# Binder variants against a D-Ala-D-Ala carboxypeptidase family metallohydrolase

The target is a D-Ala-D-Ala carboxypeptidase family metallohydrolase from Synergistales.

Target sequence: MKNKVNLMQLTPHFNLSEFQCKCCCHVKIWAPLLHHLEALRLFWKNPLVITSGFRCLRHNKKVGGVAHSLHTQGRAVDVVVMKSRQTFFCKLAKKAGFTSIIAYGKRNFVHLALKTERSYRE

Starting binder: MSPEEREKELVELAEFIKKKNEEYLKSKKGVDVLLEARDLFSEGYHIFKQDPKNLKEIKRLIRKAFKKIEKFAGSSPEQERLYKAILQ

Structure prediction before any mutation:
């Protein structure tokens, strides 16, 4: 049984535990990620199911992530979105301010990220 | 302090940060600062779970987390107790 140190509601729709590394208890979140996710949640009007949030360096390598993945910086999430809904979802994600939006239709998820502090400031 | 006793105090610090976050959700101003403290706590706690004997690095990260909390919210008796229990 995992200890409960990451059971902490951060915003109305997101708990810290949803972003925890899949292989360990480490978690890191850049605050603008949460703000943009809340906006997206409101536009989407459905729960956002996060399949990957923060990745520690070991886990990132294991899953084939690039060396400087924004998941290792707490700046990215992968969200379950069925292929048929991905075009609409990505439009809403762009409206919500995400600067990297990559749809994976075959695997039914969308990668969302914030690449620079410039996008945060705007 | 034994590793088990240290883990108990670290879990209590996690609960303290959670309670403070709930207090500051009303203002929204505190969420960003407390998340910085929580990230530092999370890194320190992760190292503790992997190598509890690495006290120097664990304490360095936890001390930084306390500084973030104190700079934003000031100190309190509960915060001072946790500081002494974890960092002495």
């Amino acid at each position: 049984m995992k200890n409960k140190v990451n059971l902490m509601q951060l915003t109305p729709h997101f708990n810290l535990s949803e972003f925890q590394c899949k292989c360990c208890c480490h978690v890191k979140i850049w605050a603008p990620l949460l703000h943009h996710l809340e906006a997206l949640r409101l536009f989407w009007k459905n729960p956002l199911v996060i399949t990957s949030g923060f990745r520690c360096l070991r886990h990132n390598k294991k899953v084939g992530g690039v060396a400087h993945s924004l998941h290792t910086q707490g700046r990215a999430v992968d969200v379950v979105v069925m292929k048929s809904r991905q075009t609409f979802f990505c439009k809403l994600a762009k409206k919500a301010g995400f600067t990297s939006i990559i749809a994976y239709g075959k695997r039914n998820f969308v990668h969302l990220a914030l690449k620079t502090e410039r996008s945060y400031r705007e | 302090m034994s590793p088990e006793e240290r883990e108990k105090e670290l879990v209590e610090l996690a609960e303290f940060i959670k309670k403070k976050n709930e207090e500051y959700l009303k203002s929204k101003k505190g969420v960003d600062v407390l998340l910085e403290a929580r990230d530092l706590f999370s890194e320190g706690y992760h190292i503790f779970k992997q190598d509890p004997k690495n006290l120097k690095e664990i304490k360095r990260l936890i001390r930084k987390a306390f500084k973030k909390i104190e700079k934003f919210a000031g100190s309190s008796p509960e915060q001072e107790r946790l500081y002494k229990a974890i960092l002495q």

All structures and outcomes here are computed by a model that assesses predicted interfaces, and none is measured.

## 1. E43D

E43D, in the binder's second helix, ranks higher than the starting design. E43 only rests against target H26, whereas D43 hydrogen-bonds to it and also meets target K28 in a salt bridge. The side chain is one methylene shorter, which seems to place the same negative charge better between these two partners. This variant becomes the running best.

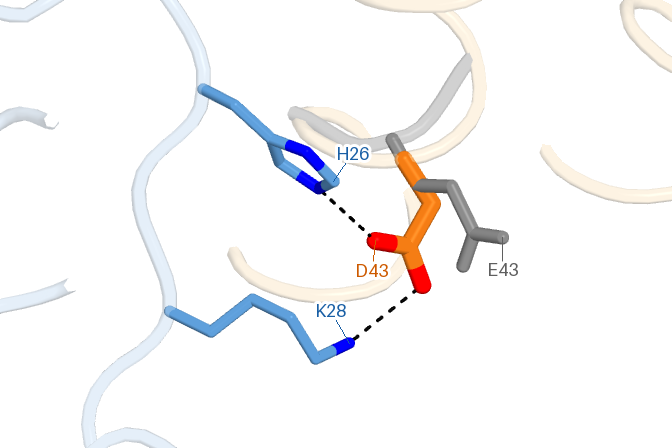
Binder change E43D beside target H26 and K28, with the old side chain in gray, the new one in orange and target residues in blue. In every panel, a dashed line is a polar contact in that particular model; a bond that most other predictions lack is treated as absent in the text.

## 2. D39Y

D39Y, in helix 2, underperforms the running best in silico. D39 lies against target K28 and hydrogen-bonds to the backbone of I29. Tyrosine keeps both interactions, adding packing with target I29 and a backbone hydrogen bond to W30, while binder D43 loses its packing with target K28. The ring may disturb its neighbor, but the contacts alone do not explain the drop. D39 stays.

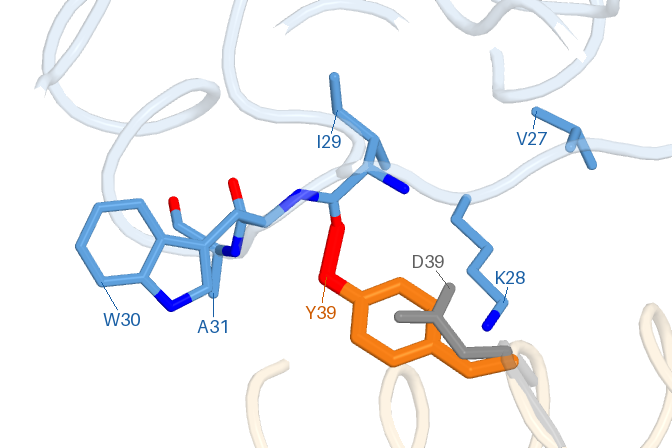
Binder change D39Y with target V27, K28, I29, W30 and A31.

## 3. H46D

H46D ranks far lower and is set aside. In the running best, this helix 2 histidine sits against target C24 and H26. With aspartate there, the model cannot place the binder reliably, so there are no new contacts to read. A small, charged carboxylate is probably a poor substitute for the flat imidazole ring.

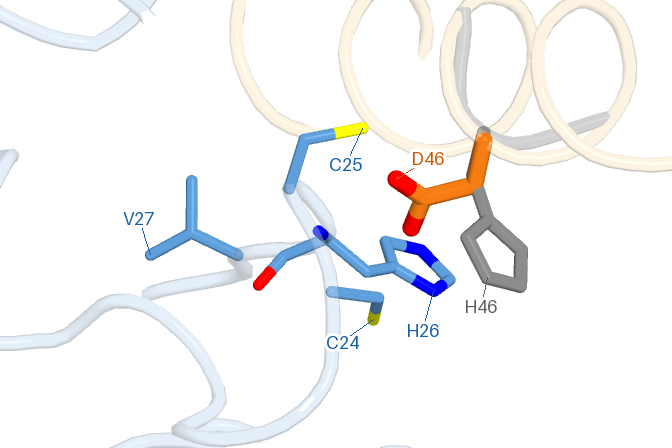
The H46D variant superimposed on the earlier design's pose, with target C24, C25, H26 and V27.

## 4. L25S, H46I and Q50H

Together, L25S, H46I and Q50H are expected to hurt badly. Beforehand, L25 in helix 1 contacts target L10 and T11, while in helix 2 H46 meets target C24 and H26, and Q50 grazes target R58. The variant has no dependable predicted arrangement. Losing H46 is a plausible cause, given variant 3, but the changes cannot be separated and none is kept.

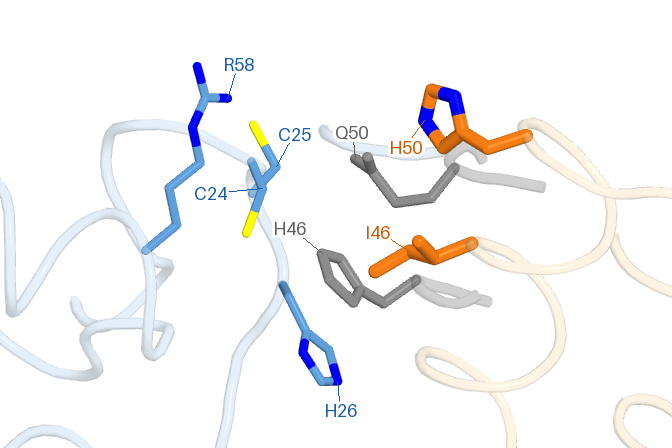
Binder changes H46I and Q50H with target C24, C25, H26 and R58.

## 5. D43S

With D43S, the design ranks far below the running best. Serine still hydrogen-bonds to target H26 but gives up both the salt bridge and the packing with target K28. A contact gained between binder A14 and target V5 does not compensate. This suggests that aspartate's value lies largely in its charge, which a neutral hydroxyl cannot supply. The running best keeps D43.

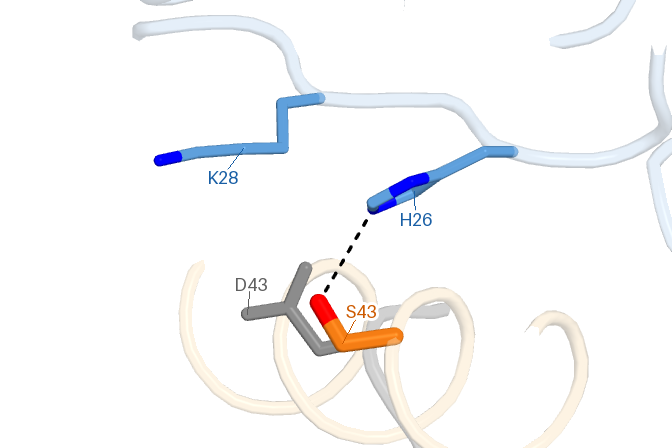
Binder change D43S with target H26 and K28.

## 6. D39N

D39N outperforms the running best by a wide margin in silico. Like aspartate, asparagine leans on target K28 and hydrogen-bonds to the I29 backbone, so the contacts do not reveal why. One possibility is that a neutral amide costs less to bury against backbone, and can both donate and accept hydrogen bonds, without the bulk of tyrosine. The running best now carries N39 and D43.

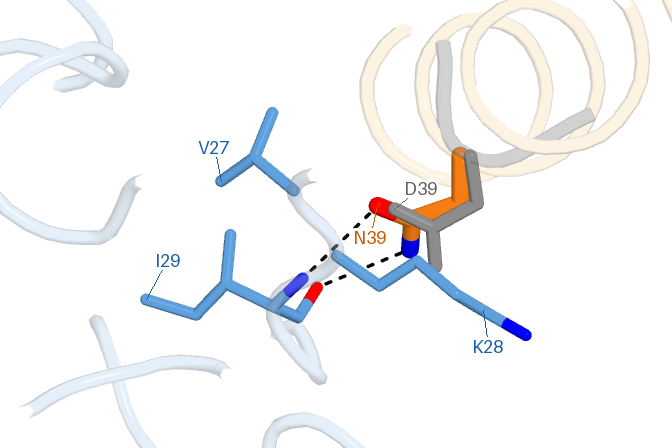
Binder change D39N with target V27, K28 and I29.

## 7. L25R, K26G and D43E

The combination of L25R, K26G and D43E ranks higher. At the end of helix 1, L25's contact with target T11 gives way to a hydrogen bond from R25 to the target's Q9 backbone. Position 26, in the binder's loop, has no consistent target contact as either residue, though glycine could ease the turn.

E43 returns to simply resting on target H26, surrendering the hydrogen bond and its interactions with target K28. Elsewhere, binder V31 gains contact with target H35, and binder S42 loses its hydrogen bond to the V27 backbone. Since variant 1 favors aspartate, the other two changes may be outweighing a cost at 43, but none is isolated here. All three are carried forward alongside N39.

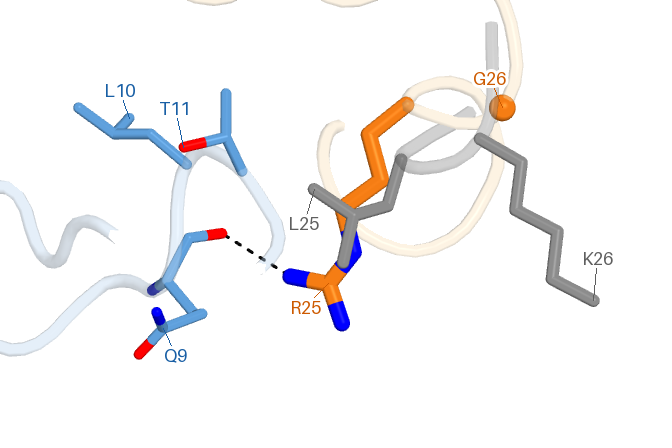
Binder changes L25R and K26G with target Q9, L10 and T11.

## 8. I17M, K18V and Q50Y

I17M, K18V and Q50Y are jointly expected to hurt. In helix 1, residue 17 only brushes target M8 either way. K18 lies along target L7 and M8 and hydrogen-bonds to the L7 backbone, while the shorter valine retains only the M8 contact. Y50 reaches target C24, but binder R25 loses its bond to Q9. The lost backbone hydrogen bonds may matter more than the added packing. The changes are dropped.

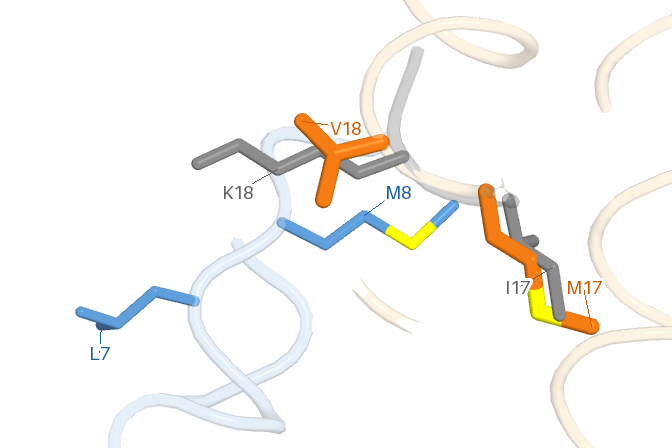
Binder changes K18V and I17M with target L7 and M8.

## 9. H46K

H46K underperforms severely in silico, and histidine stays. Lysine still touches target C24 and H26, although the distant hydrogen bond from binder K18 to the target's L7 backbone disappears. Reaching the same neighbors is evidently not enough: a flexible, charged chain probably fits them less well than a compact ring.

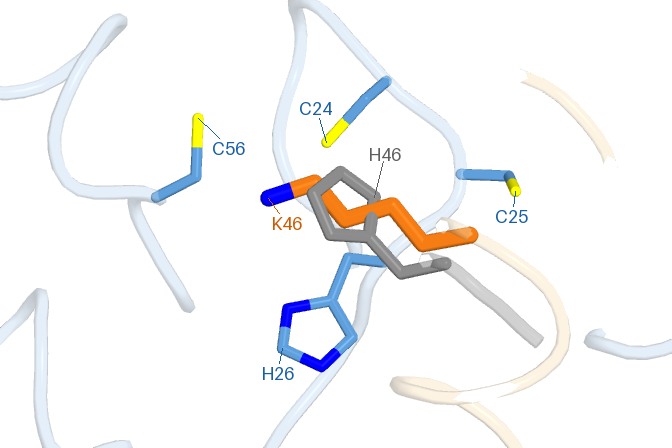
Binder change H46K with target C24, C25, H26 and C56.

## 10. D32T

D32T, early in helix 2, ranks about level with the running best. Threonine reproduces aspartate's contact with target A31 and its hydrogen bond to H35, and binder L35 picks up target L34. A short side chain that can hydrogen-bond appears sufficient here, with or without a charge. The running best retains D32.

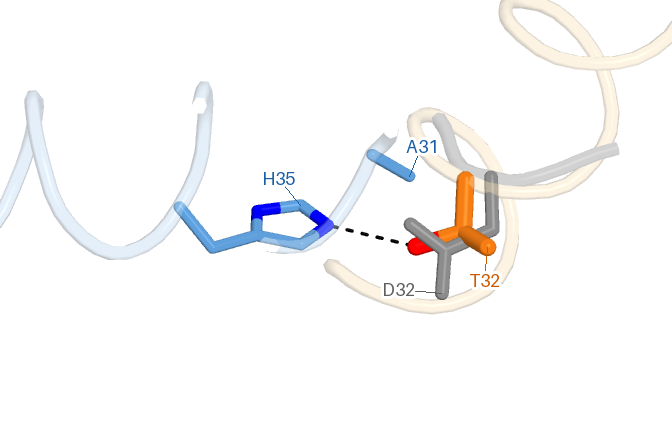
Binder change D32T with target A31 and H35.

## 11. I17P, V31A and L35Y

The variant with I17P, V31A and L35Y ranks far lower. In the running best, I17 skims target M8, V31 touches target H35, and L35 in helix 2 nestles among target L10, I29 and A31. After the changes, the model finds no convincing placement. Proline could break helix 1, alanine offers less surface, and tyrosine may overfill the hydrophobic patch. Any of these could contribute, and all are discarded.

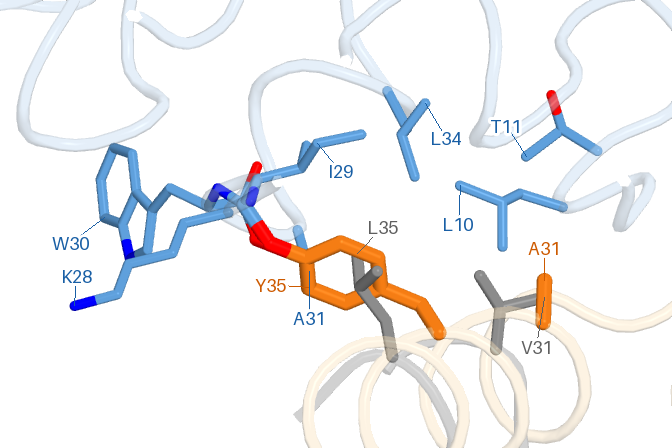
Binder changes L35Y and V31A with target L10, T11, K28, I29, W30, A31 and L34.

## 12. E7S, A14R and D32Q

Combining E7S, A14R and D32Q is expected to hurt greatly. In helix 1, position 7 makes no lasting target contact before or after, and R14 presses on target V5, which alanine hardly reaches. Q32 keeps target A31 but loses the H35 hydrogen bond.

Binder S42 regains its bond to the V27 backbone, yet binder F41 and Y45 lose contact with target V5 and C25, respectively. Arginine may crowd these aromatic residues, or glutamine may be too long to bond with H35. The running best is unchanged.

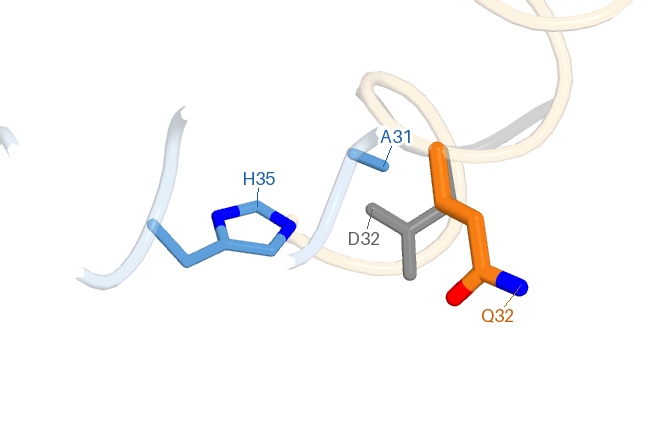
Binder change D32Q with target A31 and H35.

## 13. D32K, S42T and H46F

In silico, D32K, S42T and H46F, all in helix 2, fall far short of the running best. K32 touches target A31 without hydrogen-bonding to H35, and binder V31 also loses H35. T42 adds target H26 to serine's contact with V27, while F46 keeps histidine's neighbors. Weaker engagement of H35 or the loss of a polar ring at 46 could be responsible. None of the changes is retained.

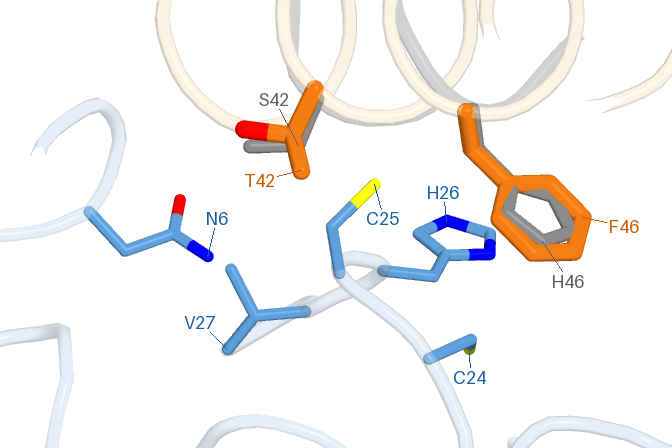
Binder changes S42T and H46F with target N6, C24, C25, H26 and V27.

## 14. R38M, N39L and Y45K

R38M, N39L and Y45K together rank far lower and are not adopted. In the running best, R38 hydrogen-bonds to target N6 and the V5 backbone while lying against M8 and L16. N39 bonds to the target's I29 backbone, and Y45 bonds to target N3 and covers V5 and C25. The variant yields no trustworthy complex. Methionine and leucine cannot replace those polar interactions, and lysine lacks tyrosine's ring, so helix 2 probably loses several anchors at once.

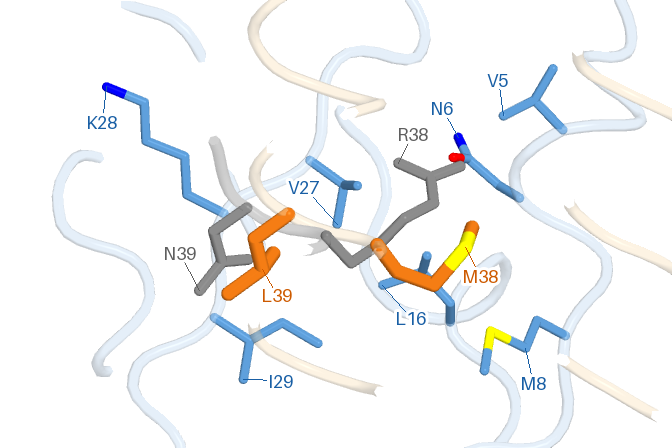
Binder changes R38M and N39L with target V5, N6, M8, L16, V27, K28 and I29.

## 15. N21L

N21L, in helix 1, is expected to hurt. Asparagine contacts target M8 and hydrogen-bonds to the Q9 backbone. Leucine keeps M8 and adds target L10 but cannot make that bond, and binder V31 slips off target H35. Extra hydrophobic contact seems a poor trade for satisfying a backbone polar group, and N21 stays.

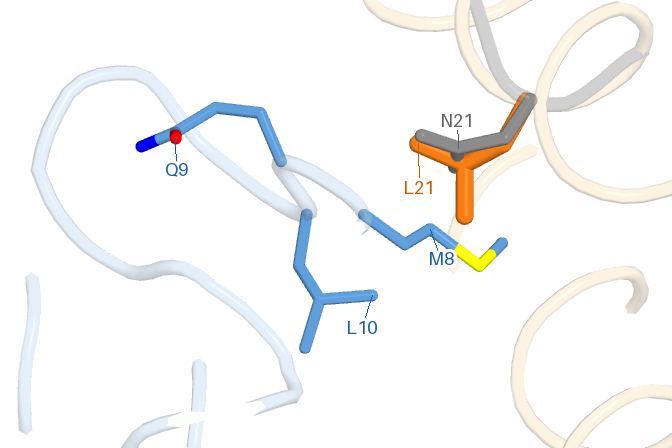
Binder change N21L with target M8, Q9 and L10.

## 16. E7L, H46L and K49L

E7L, H46L and K49L underperform heavily in silico. Binder position 7 still has no stable target contact, L46 keeps target H26 but loses C24, and L49 in helix 2 lacks lysine's faint contact with target C25. The binder shifts: its R25 gains packing with Q9, while its V31, R38 and F41 lose target H35, M8 and V5, respectively. The result fits the other H46 replacements, without isolating that change. The variant is rejected.

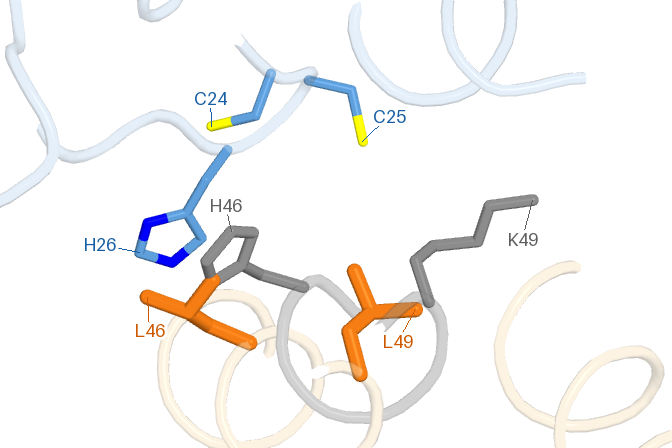
Binder changes H46L and K49L with target C24, C25 and H26.

## 17. L35E

L35E ranks far below the running best and is not kept. Leucine sits among target L10, I29 and A31. With glutamate, the binder docks differently, leaving E35 against target N15 and near the like charge of target E18. The cost of burying a carboxylate in a nonpolar patch likely drives the rearrangement.

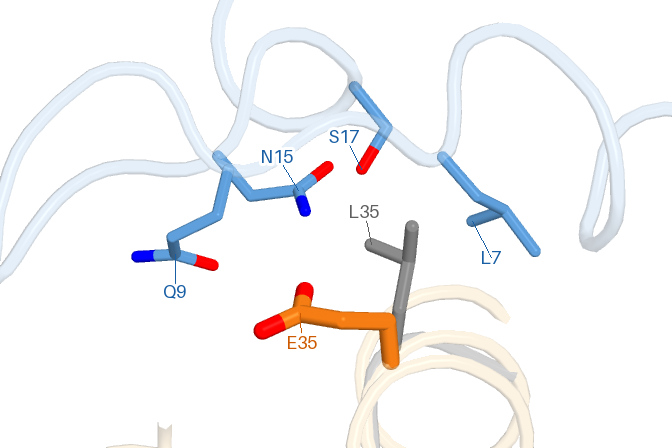
Binder change L35E, with the old binder superimposed on the new pose beside target L7, Q9, N15 and S17.

## The best design and what the predictions favor

Variant 7 is the best overall and ranks far above the start. It differs by L25R, K26G and D39N, with position 43 back at glutamate.

Final binder: MSPEEREKELVELAEFIKKKNEEYRGSKKGVDVLLEARNLFSEGYHIFKQDPKNLKEIKRLIRKAFKKIEKFAGSSPEQERLYKAILQ

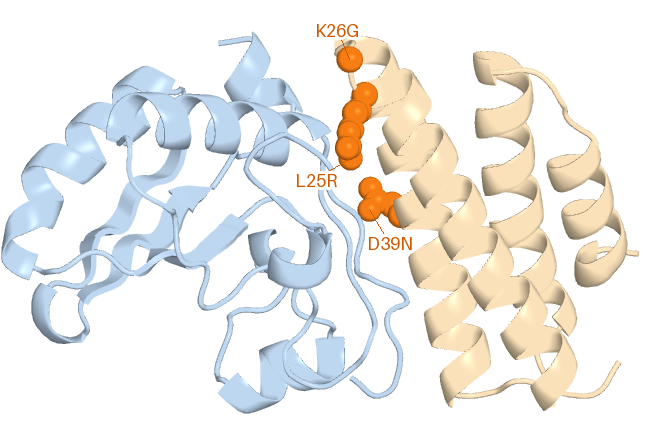
The whole final complex, with the target in pale blue, the binder in pale orange and side chains that differ from the start as orange spheres.

The predictions favor an interface carried mainly by helix 2. Single changes support leucine at 35 against target L10, I29 and A31, a compact neutral amide at 39 facing the I29 backbone, and histidine at 46 against target C24 and H26. At 32, aspartate and threonine serve about equally as short partners for target H35. At 43, aspartate paired with target K28 leads in direct comparisons, although the best design has glutamate. Binder R38 and Y45 combine packing with hydrogen bonds near the target's N-terminus, but their individual worth is untested.

On helix 1, the predictions favor polar side chains that reach the target backbone: K18 to L7, and N21 and R25 to Q9. Only N21 is tested alone.

They disfavor a negative charge at 35, a bulky ring at 39, serine at 43 and every tested replacement of H46. They also caution against trading backbone hydrogen bonds for hydrophobic contact, since a variant that touches more of this target can still rank lower.